Client: My target is a bacterial DUF1640 domain-containing protein. What is its binding site like?

Consultant: It is a long, mostly helical surface with both hydrophobic and charged side chains. Every structure here, and every verdict on binding, is computed rather than measured.

Client: The target sequence is: MVMMKPSKNRPFMSNDSRIAVLETVIHQVNNSLLDIRQDIKQQSSKIDALEKKLDSKADNSTVEALSKKIDTKVDALDKKIDALEVKMDNRFDVFHKQAWSNFLWIMGMMVGLAGLIAHTQHWI

My starting minibinder, of 92 residues, is: SDAEIKLLKTAIEMVEEFIEGLKDVISDSKEIVELREQAIAAAEGNEDLEDIVEELKSLVPGMEAGIETKENMVANNEEVLADLQAALAAES

Modelled complex:
Amino acid sequence: MVMMKPSKNRPFMSNDSRIAVLETVIHQVNNSLLDIRQDIKQQSSKIDALEKKLDSKADNSTVEALSKKIDTKVDALDKKIDALEVKMDNRFDVFHKQAWSNFLWIMGMMVGLAGLIAHTQHWI
Amino acid sequence: SDAEIKLLKTAIEMVEEFIEGLKDVISDSKEIVELREQAIAAAEGNEDLEDIVEELKSLVPGMEAGIETKENMVANNEEVLADLQAALAAES
Repeated sequence: MVMMKPSKNRPFMSNDSRIAVLETVIHQVNNSLLDIRQDIKQQSSKIDALEKKLDSKADNSTVEALSKKIDTKVDALDKKIDALEVKMDNRFDVFHKQAWSNFLWIMGMMVGLAGLIAHTQHWI
Repeated sequence: SDAEIKLLKTAIEMVEEFIEGLKDVISDSKEIVELREQAIAAAEGNEDLEDIVEELKSLVPGMEAGIETKENMVANNEEVLADLQAALAAES
């Protein structure tokens, strides 16, 4: 994987270089989402373990209420990550469709131009 | 070209939505840290809850490190967004 940063310090970017930078940005977003998902999964697991210990030990209503509030907040955060993943997947799908369409359009023009050049050269 | 402008706009929208989602996640994560500190304070000194207090205390550094990592992601993606917007302006 080429690690590239889009920046003003790159004065010449070919179309291939720009597409590669955009692919890198999208890949970094997906990797960041995986890292965030793993972090939240670990926190949810640790909270579940704490709830089991609290159920078996304490009747301190303040601690129990705060623990339940934390669990509710972690569940809500997990749902927010799910929603963010769906949004990013939709944007990724749009990007890939546009990039594929652009690739096919360029390939069609190259084939068309090659055919036109071959025709005009054989005219004589 | 029109095709590159569309790709740039799609990437800009994706990065903008990701930054917004990250900031929302950071805000919720900070609230969770506050709630854990309140639970620690409420349980401190109770012998029956001593290991729960220690476990709550052990979780705070990990959450704070995760928040810092996500704040760095925001800063990096705001820089990426600025570069993408400059590229779009150059293409228009």

Does the binder variant Leu49→Lys/Asp51→His bind more tightly or more loosely?

Consultant: More tightly, by prediction. On the binder's second helix, Leu49 only grazes the target, whereas lysine lies against target Leu54 and hydrogen-bonds to its backbone. His51 gives up aspartate's salt bridge to target Lys57. The new bond may outweigh that loss, though neither substitution is isolated. Both carry forward into the incumbent, the best design so far.

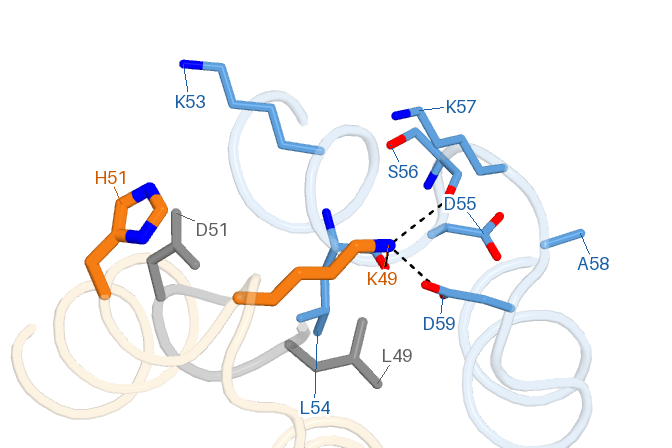
Leu49→Lys/Asp51→His, with old side chains gray, new ones orange, and target residues, including Leu54 and Lys57, blue. In every panel, a dashed line is a polar contact in that particular model; the description keeps to bonds found in a majority of the models.

Client: How does Val25→Asn/Met63→Phe alter recognition of the target?

Consultant: Predicted recognition worsens relative to the incumbent. Position 25, on the first helix, still meets target Leu77, and position 63, on the second, still meets target Gln43 and Ile47. Polar asparagine may suit a leucine neighbour poorly, or the rigid ring may fit less well than methionine.

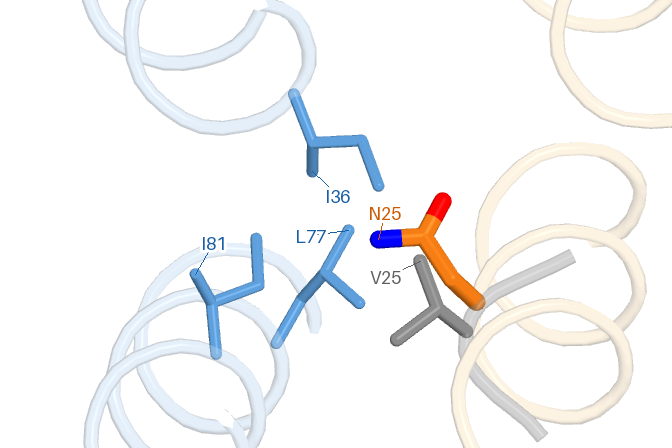
Val25→Asn beside target Ile36, Leu77 and Ile81.

Client: Could Asp28→Glu/Glu31→Asp give a tighter hold?

Consultant: No, the modelled hold stays similar. Position 28 switches its salt bridge from target Lys80 to target Lys73, which Asp31 also still reaches. Keeping both negative charges near these lysines probably cushions the change in length.

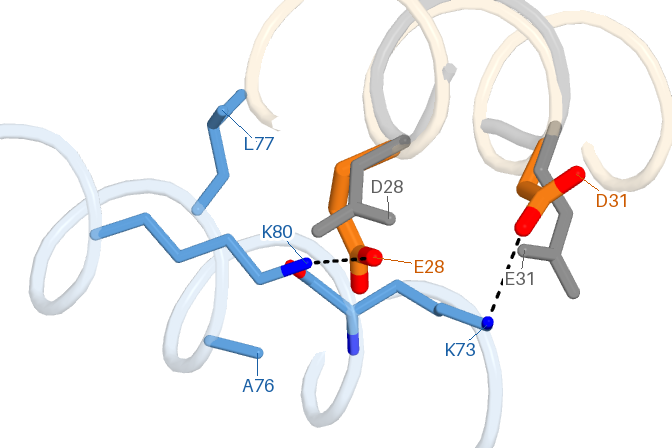
Asp28→Glu/Glu31→Asp beside target Lys73, Leu77 and Lys80.

Client: Is Phe18→Leu/Lys49→Phe tighter or looser than the incumbent?

Consultant: Far looser, as computed. Phe18, on the first helix, touches target Val29, Ser32, Leu33, Leu84 and Met88; leucine retains only target Val29 and Met88. Phe49 rests against target Leu54 and Ala58 but loses the backbone hydrogen bond. An underfilled hydrophobic patch is plausible, though either substitution could contribute.

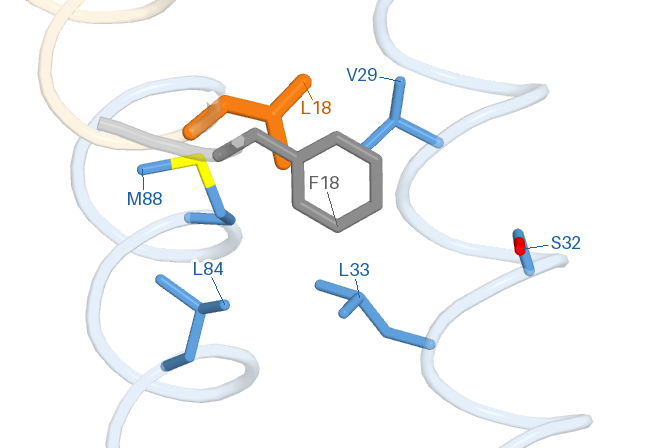
Phe18→Leu among target Val29, Leu33, Leu84 and Met88.

Client: What does Phe18→Glu/Arg36→Leu do to recognition?

Consultant: It worsens sharply in the prediction. Glu18 hydrogen-bonds to target Ser32 but abandons most of the ring's contacts, and burying a charge is usually costly. Leu36 stays against target Ile70, losing arginine's contact with target Ile47 and salt bridge to target Glu51.

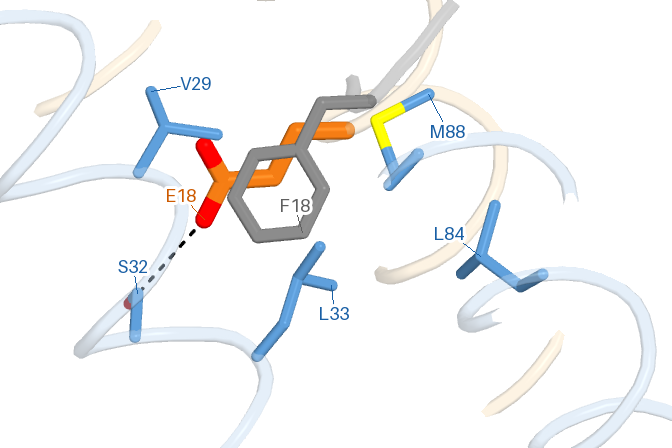
Phe18→Glu among target Val29, Ser32, Leu33 and Met88.

Client: Could Met14→Asn/Ile32→Thr tighten the hold?

Consultant: No, a far looser hold is expected. In the incumbent, Met14 nestles against target Ile26, Met88 and Arg91, and Ile32 against target Lys73, Val74 and Leu77. The candidate cannot be placed reliably, so its contacts are unknown; smaller, polar side chains presumably weaken one or both patches.

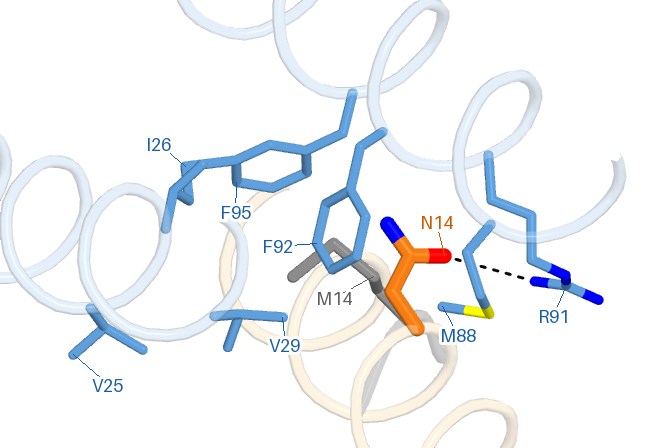
Met14→Asn with target Ile26, Met88 and Arg91.

Client: Does Glu17→Tyr/Ile52→Gln bind more tightly or more loosely?

Consultant: Much more loosely, by prediction. Tyr17 trades a salt bridge to target Arg91 for contact with target Lys87 and Met88. Ile52 sits against target Leu50, Lys53 and Leu54, whereas glutamine hardly engages the surface. Losing either the charge pair or the hydrophobic fit could matter.

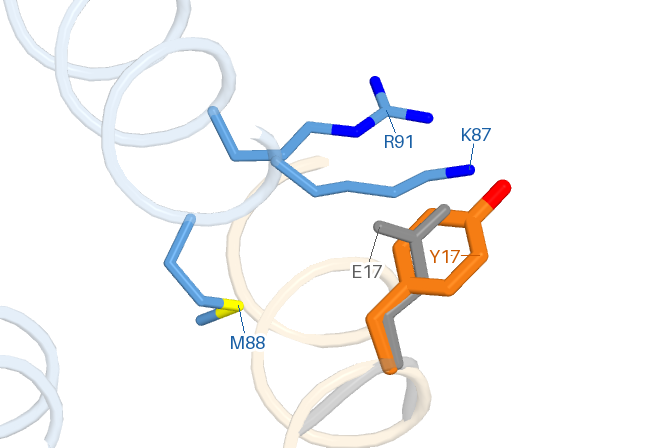
Glu17→Tyr beside target Lys87, Met88 and Arg91.

Client: How does Arg36→Lys/Lys49→Leu affect recognition?

Consultant: Computed recognition worsens. Lys36 hydrogen-bonds to target Gln43 but loses target Glu51 and Ile70. Leu49 touches target Asn60, and its side chain cannot donate lysine's hydrogen bond. That fits a benefit from Lys49 without isolating it.

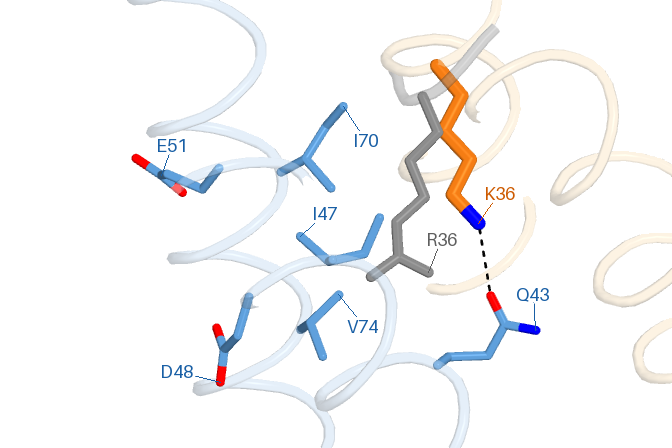
Arg36→Lys among target Gln43, Ile47, Glu51 and Ile70.

Client: Could Leu7→Gly/Leu56→Asn give a firmer hold?

Consultant: No, the predicted hold is much looser. Leu7 lies against target Phe95, Gln98 and Ala99, and Leu56 against target Ile47, Leu50 and Glu51. No trustworthy bound arrangement emerges without them. Both substitutions remove hydrophobic bulk, and glycine may also destabilise the first helix.

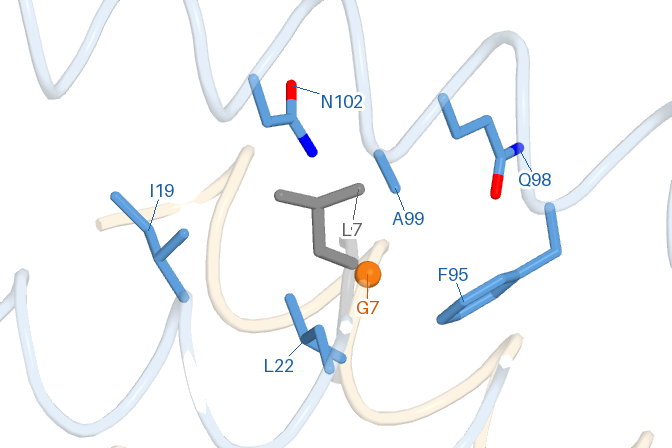
Leu7→Gly with target Phe95, Gln98 and Ala99.

Client: Is Ala3→Tyr/Glu91→Gln tighter or looser?

Consultant: Neither; it is predicted to bind about as well. Near the binder's N-terminus, Tyr3 keeps target Asn102 and adds target Ile19 and Ala99. Near its C-terminus, Gln91 loses the salt bridge to target Arg18. The effects may cancel, or both may be small.

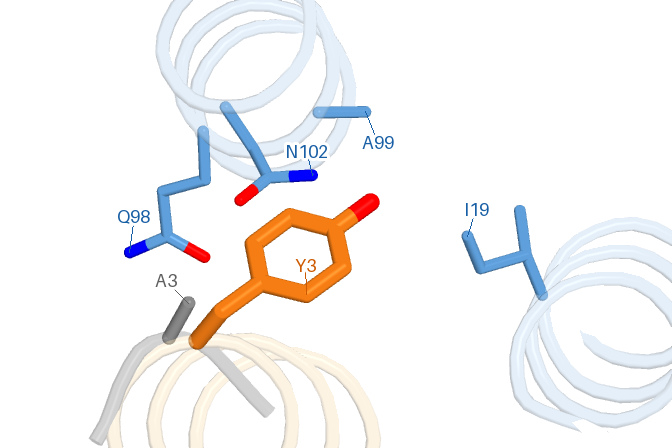
Ala3→Tyr beside target Ile19, Ala99 and Asn102.

Client: How does Arg36→Leu/Ala87→Glu alter recognition?

Consultant: Predicted recognition improves, and this candidate becomes the incumbent. Late in the second helix, position 87 exchanges contact with target Phe12 for a salt bridge to target Arg18. Leu36 again keeps only target Ile70, while Asp28 gains a bridge to target Lys73. The new charge pairs may help, but the credit cannot be divided. Leucine's acceptability here suggests that Glu18 drives the loss in Phe18→Glu/Arg36→Leu.

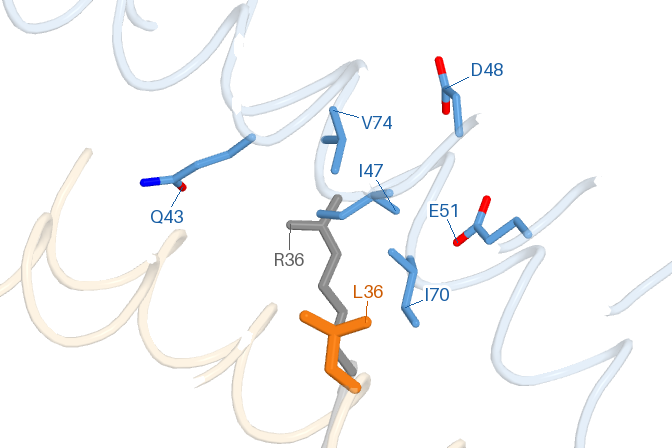
Arg36→Leu among target Ile47, Glu51, Ile70 and Val74.

Client: Could Met63→Phe/Met73→Asn strengthen the hold?

Consultant: No, the modelled hold is looser. Phe63 keeps methionine's partners. Further along the second helix, Asn73 hydrogen-bonds to target Ser32 but loses target Ile36, possibly a poor trade. Phe63 features in two weaker candidates, although never alone.

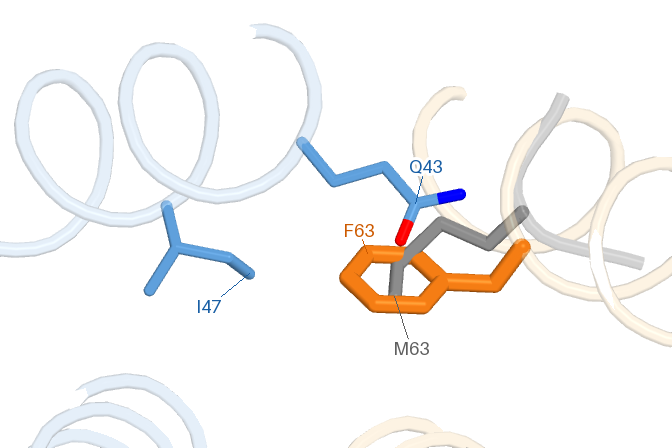
Met63→Phe beside target Gln43 and Ile47.

Client: Does Met14→Lys/Glu31→Gln bind more tightly or more loosely?

Consultant: Far more loosely, as computed. Lys14 hydrogen-bonds to the backbone of target Lys87 and Met88 but lets go of target Ile26 and Val29. Gln31 replaces the salt bridge to target Lys73 with a hydrogen bond. Together with the asparagine candidate, this suggests that position 14 needs a hydrophobic side chain.

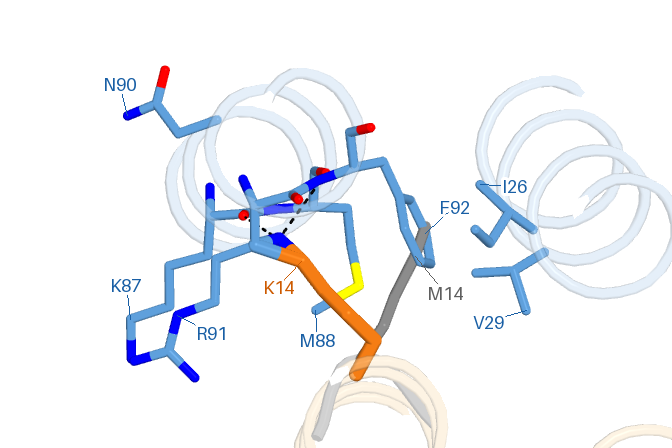
Met14→Lys among target Ile26, Val29, Lys87 and Met88.

Client: What happens to recognition with Val25→Asn/Gly66→Pro?

Consultant: It is predicted to worsen greatly. Asn25 still meets target Leu77, and Pro66 contacts target Asp39, which glycine only skims. Elsewhere, Phe18 loses target Leu84 and Met88. Proline may distort the second helix, adding to any cost of a polar residue at 25.

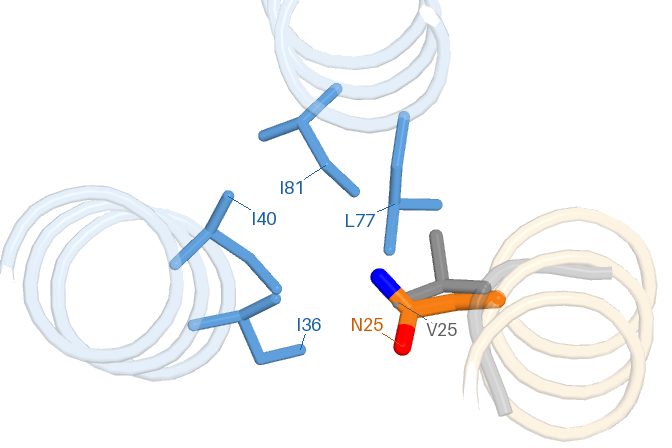
Val25→Asn near target Ile36, Ile40, Leu77 and Ile81.

Client: Could Lys49→Phe/Ala86→Glu give a tighter hold?

Consultant: No, the expected hold stays similar. In this incumbent Lys49 pairs with target Asp59, in a loop; phenylalanine instead meets target Leu54, Ala58 and Val63, perhaps an even trade. Position 86 has no lasting contact either way. This points to Leu18 as the likelier problem in Phe18→Leu/Lys49→Phe.

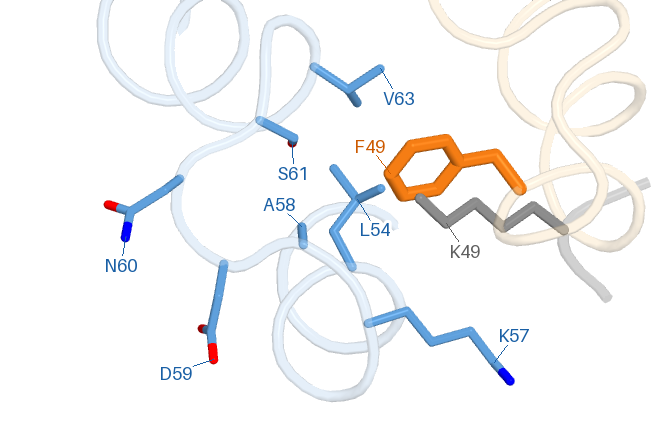
Lys49→Phe beside target Leu54, Ala58, Asp59 and Val63.

Client: Is Glu31→Asp/Met63→Asn tighter or looser?

Consultant: Looser, by prediction. Asp31 preserves the salt bridge to target Lys73. Asn63 keeps target Gln43, but both it and the binder's Leu59 lose target Ile47. Reduced hydrophobic contact may contribute.

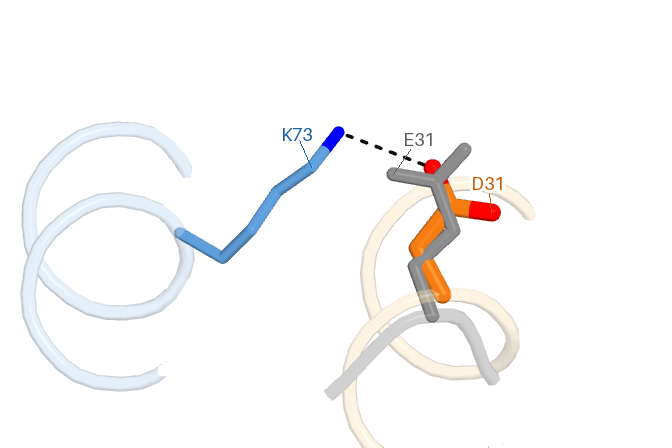
Glu31→Asp beside target Lys73.

Client: How does Lys49→Asp/Met63→Asn change recognition?

Consultant: Computed recognition is essentially unchanged. Asp49 loses the bridge to target Asp59, and Asn63 again loses target Ile47, so that loss is not always costly. The binder's Asp24 gains a bridge to target Lys80, but the contacts do not clearly explain why the two Asn63 candidates differ.

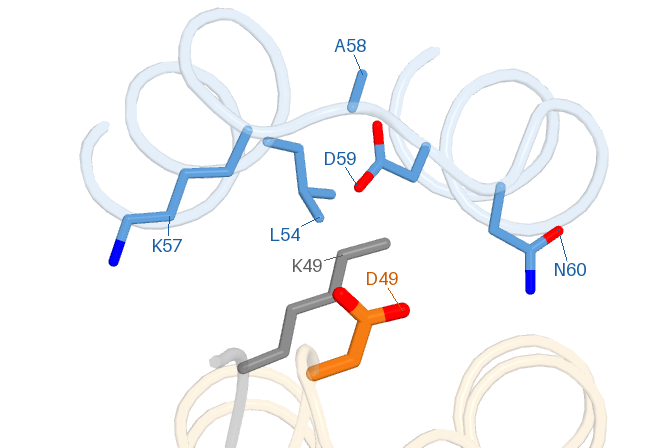
Lys49→Asp near target Asp59 and Asn60.

Client: Could Lys6→Thr/Asp48→Gln tighten the hold?

Consultant: No, the predicted hold stays similar. Thr6 settles against target Gln98, which lysine only brushes, while position 48 makes just glancing contact with target Lys57 before and after. Both positions appear peripheral.

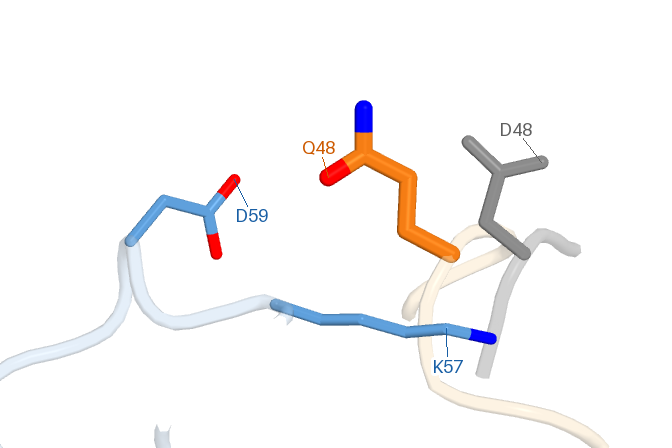
Asp48→Gln near target Lys57 and Asp59.

Client: Does Glu13→Lys/Ala42→Gln bind more tightly or more loosely?

Consultant: Neither; modelled binding is about the same. Lys13 still touches target Arg91, but a like charge replaces the salt bridge. Gln42 exchanges a backbone hydrogen bond to target Asn60 for contact with target Thr62 and Leu66. Either that bridge matters little or the new packing compensates.

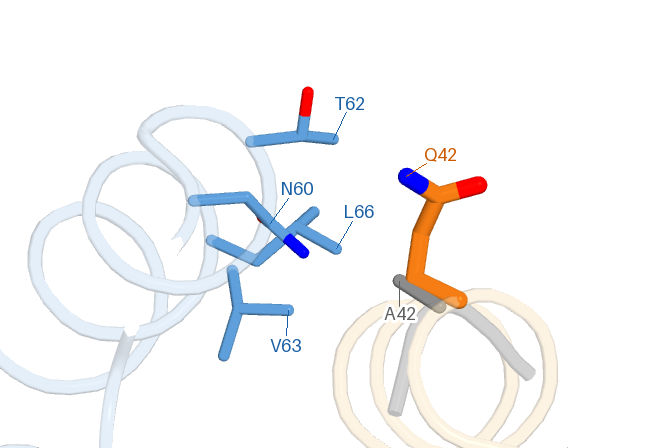
Ala42→Gln beside target Asn60, Thr62 and Leu66.

Client: Which design is best overall?

Consultant: The one carrying Arg36→Leu/Leu49→Lys/Asp51→His/Ala87→Glu. It is predicted to bind far better than the start, with a confidently modelled interface. Its sequence is: SDAEIKLLKTAIEMVEEFIEGLKDVISDSKEIVELLEQAIAAAEGNEDKEHIVEELKSLVPGMEAGIETKENMVANNEEVLADLQAELAAES

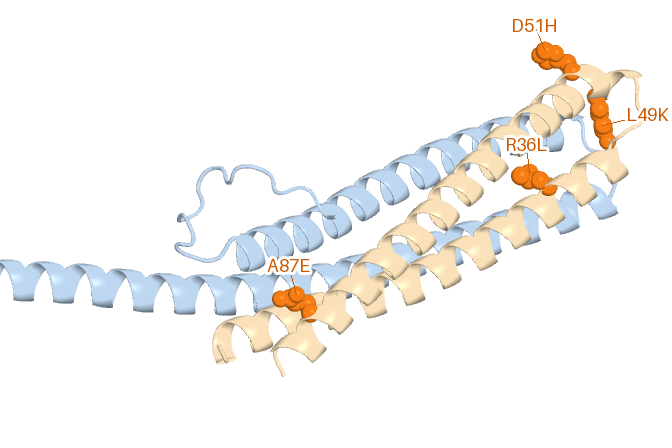
The whole final complex, with the target pale blue, the binder pale orange and the side chains of Arg36→Leu/Leu49→Lys/Asp51→His/Ala87→Glu as orange spheres.

Client: What does this target want from a binder?

Consultant: The predictions favor a hydrophobic stripe along both binder helices, though paired substitutions make each position's role an inference. The best-supported needs are a large aromatic at 18 and a methionine-like side chain at 14, both reaching target Val29 and Met88. Nonpolar Leu7, Val25, Ile32, Ile52, Leu56 and Met73 also appear worth keeping, and leucine suits position 36.

Around that stripe, they favor acidic side chains facing the target's positive charges: Glu17 at target Arg91, acids at 28 and 31 near target Lys73 and Lys80, and Glu87 at target Arg18. Lysine serves at 49, although phenylalanine and aspartate appear tolerated, and positions 3, 6, 13, 42, 48 and 86 seem to allow variation. The predictions argue against shrinking the stripe's core or making it polar or charged, even in return for a hydrogen bond, and against introducing glycine or proline within the helices.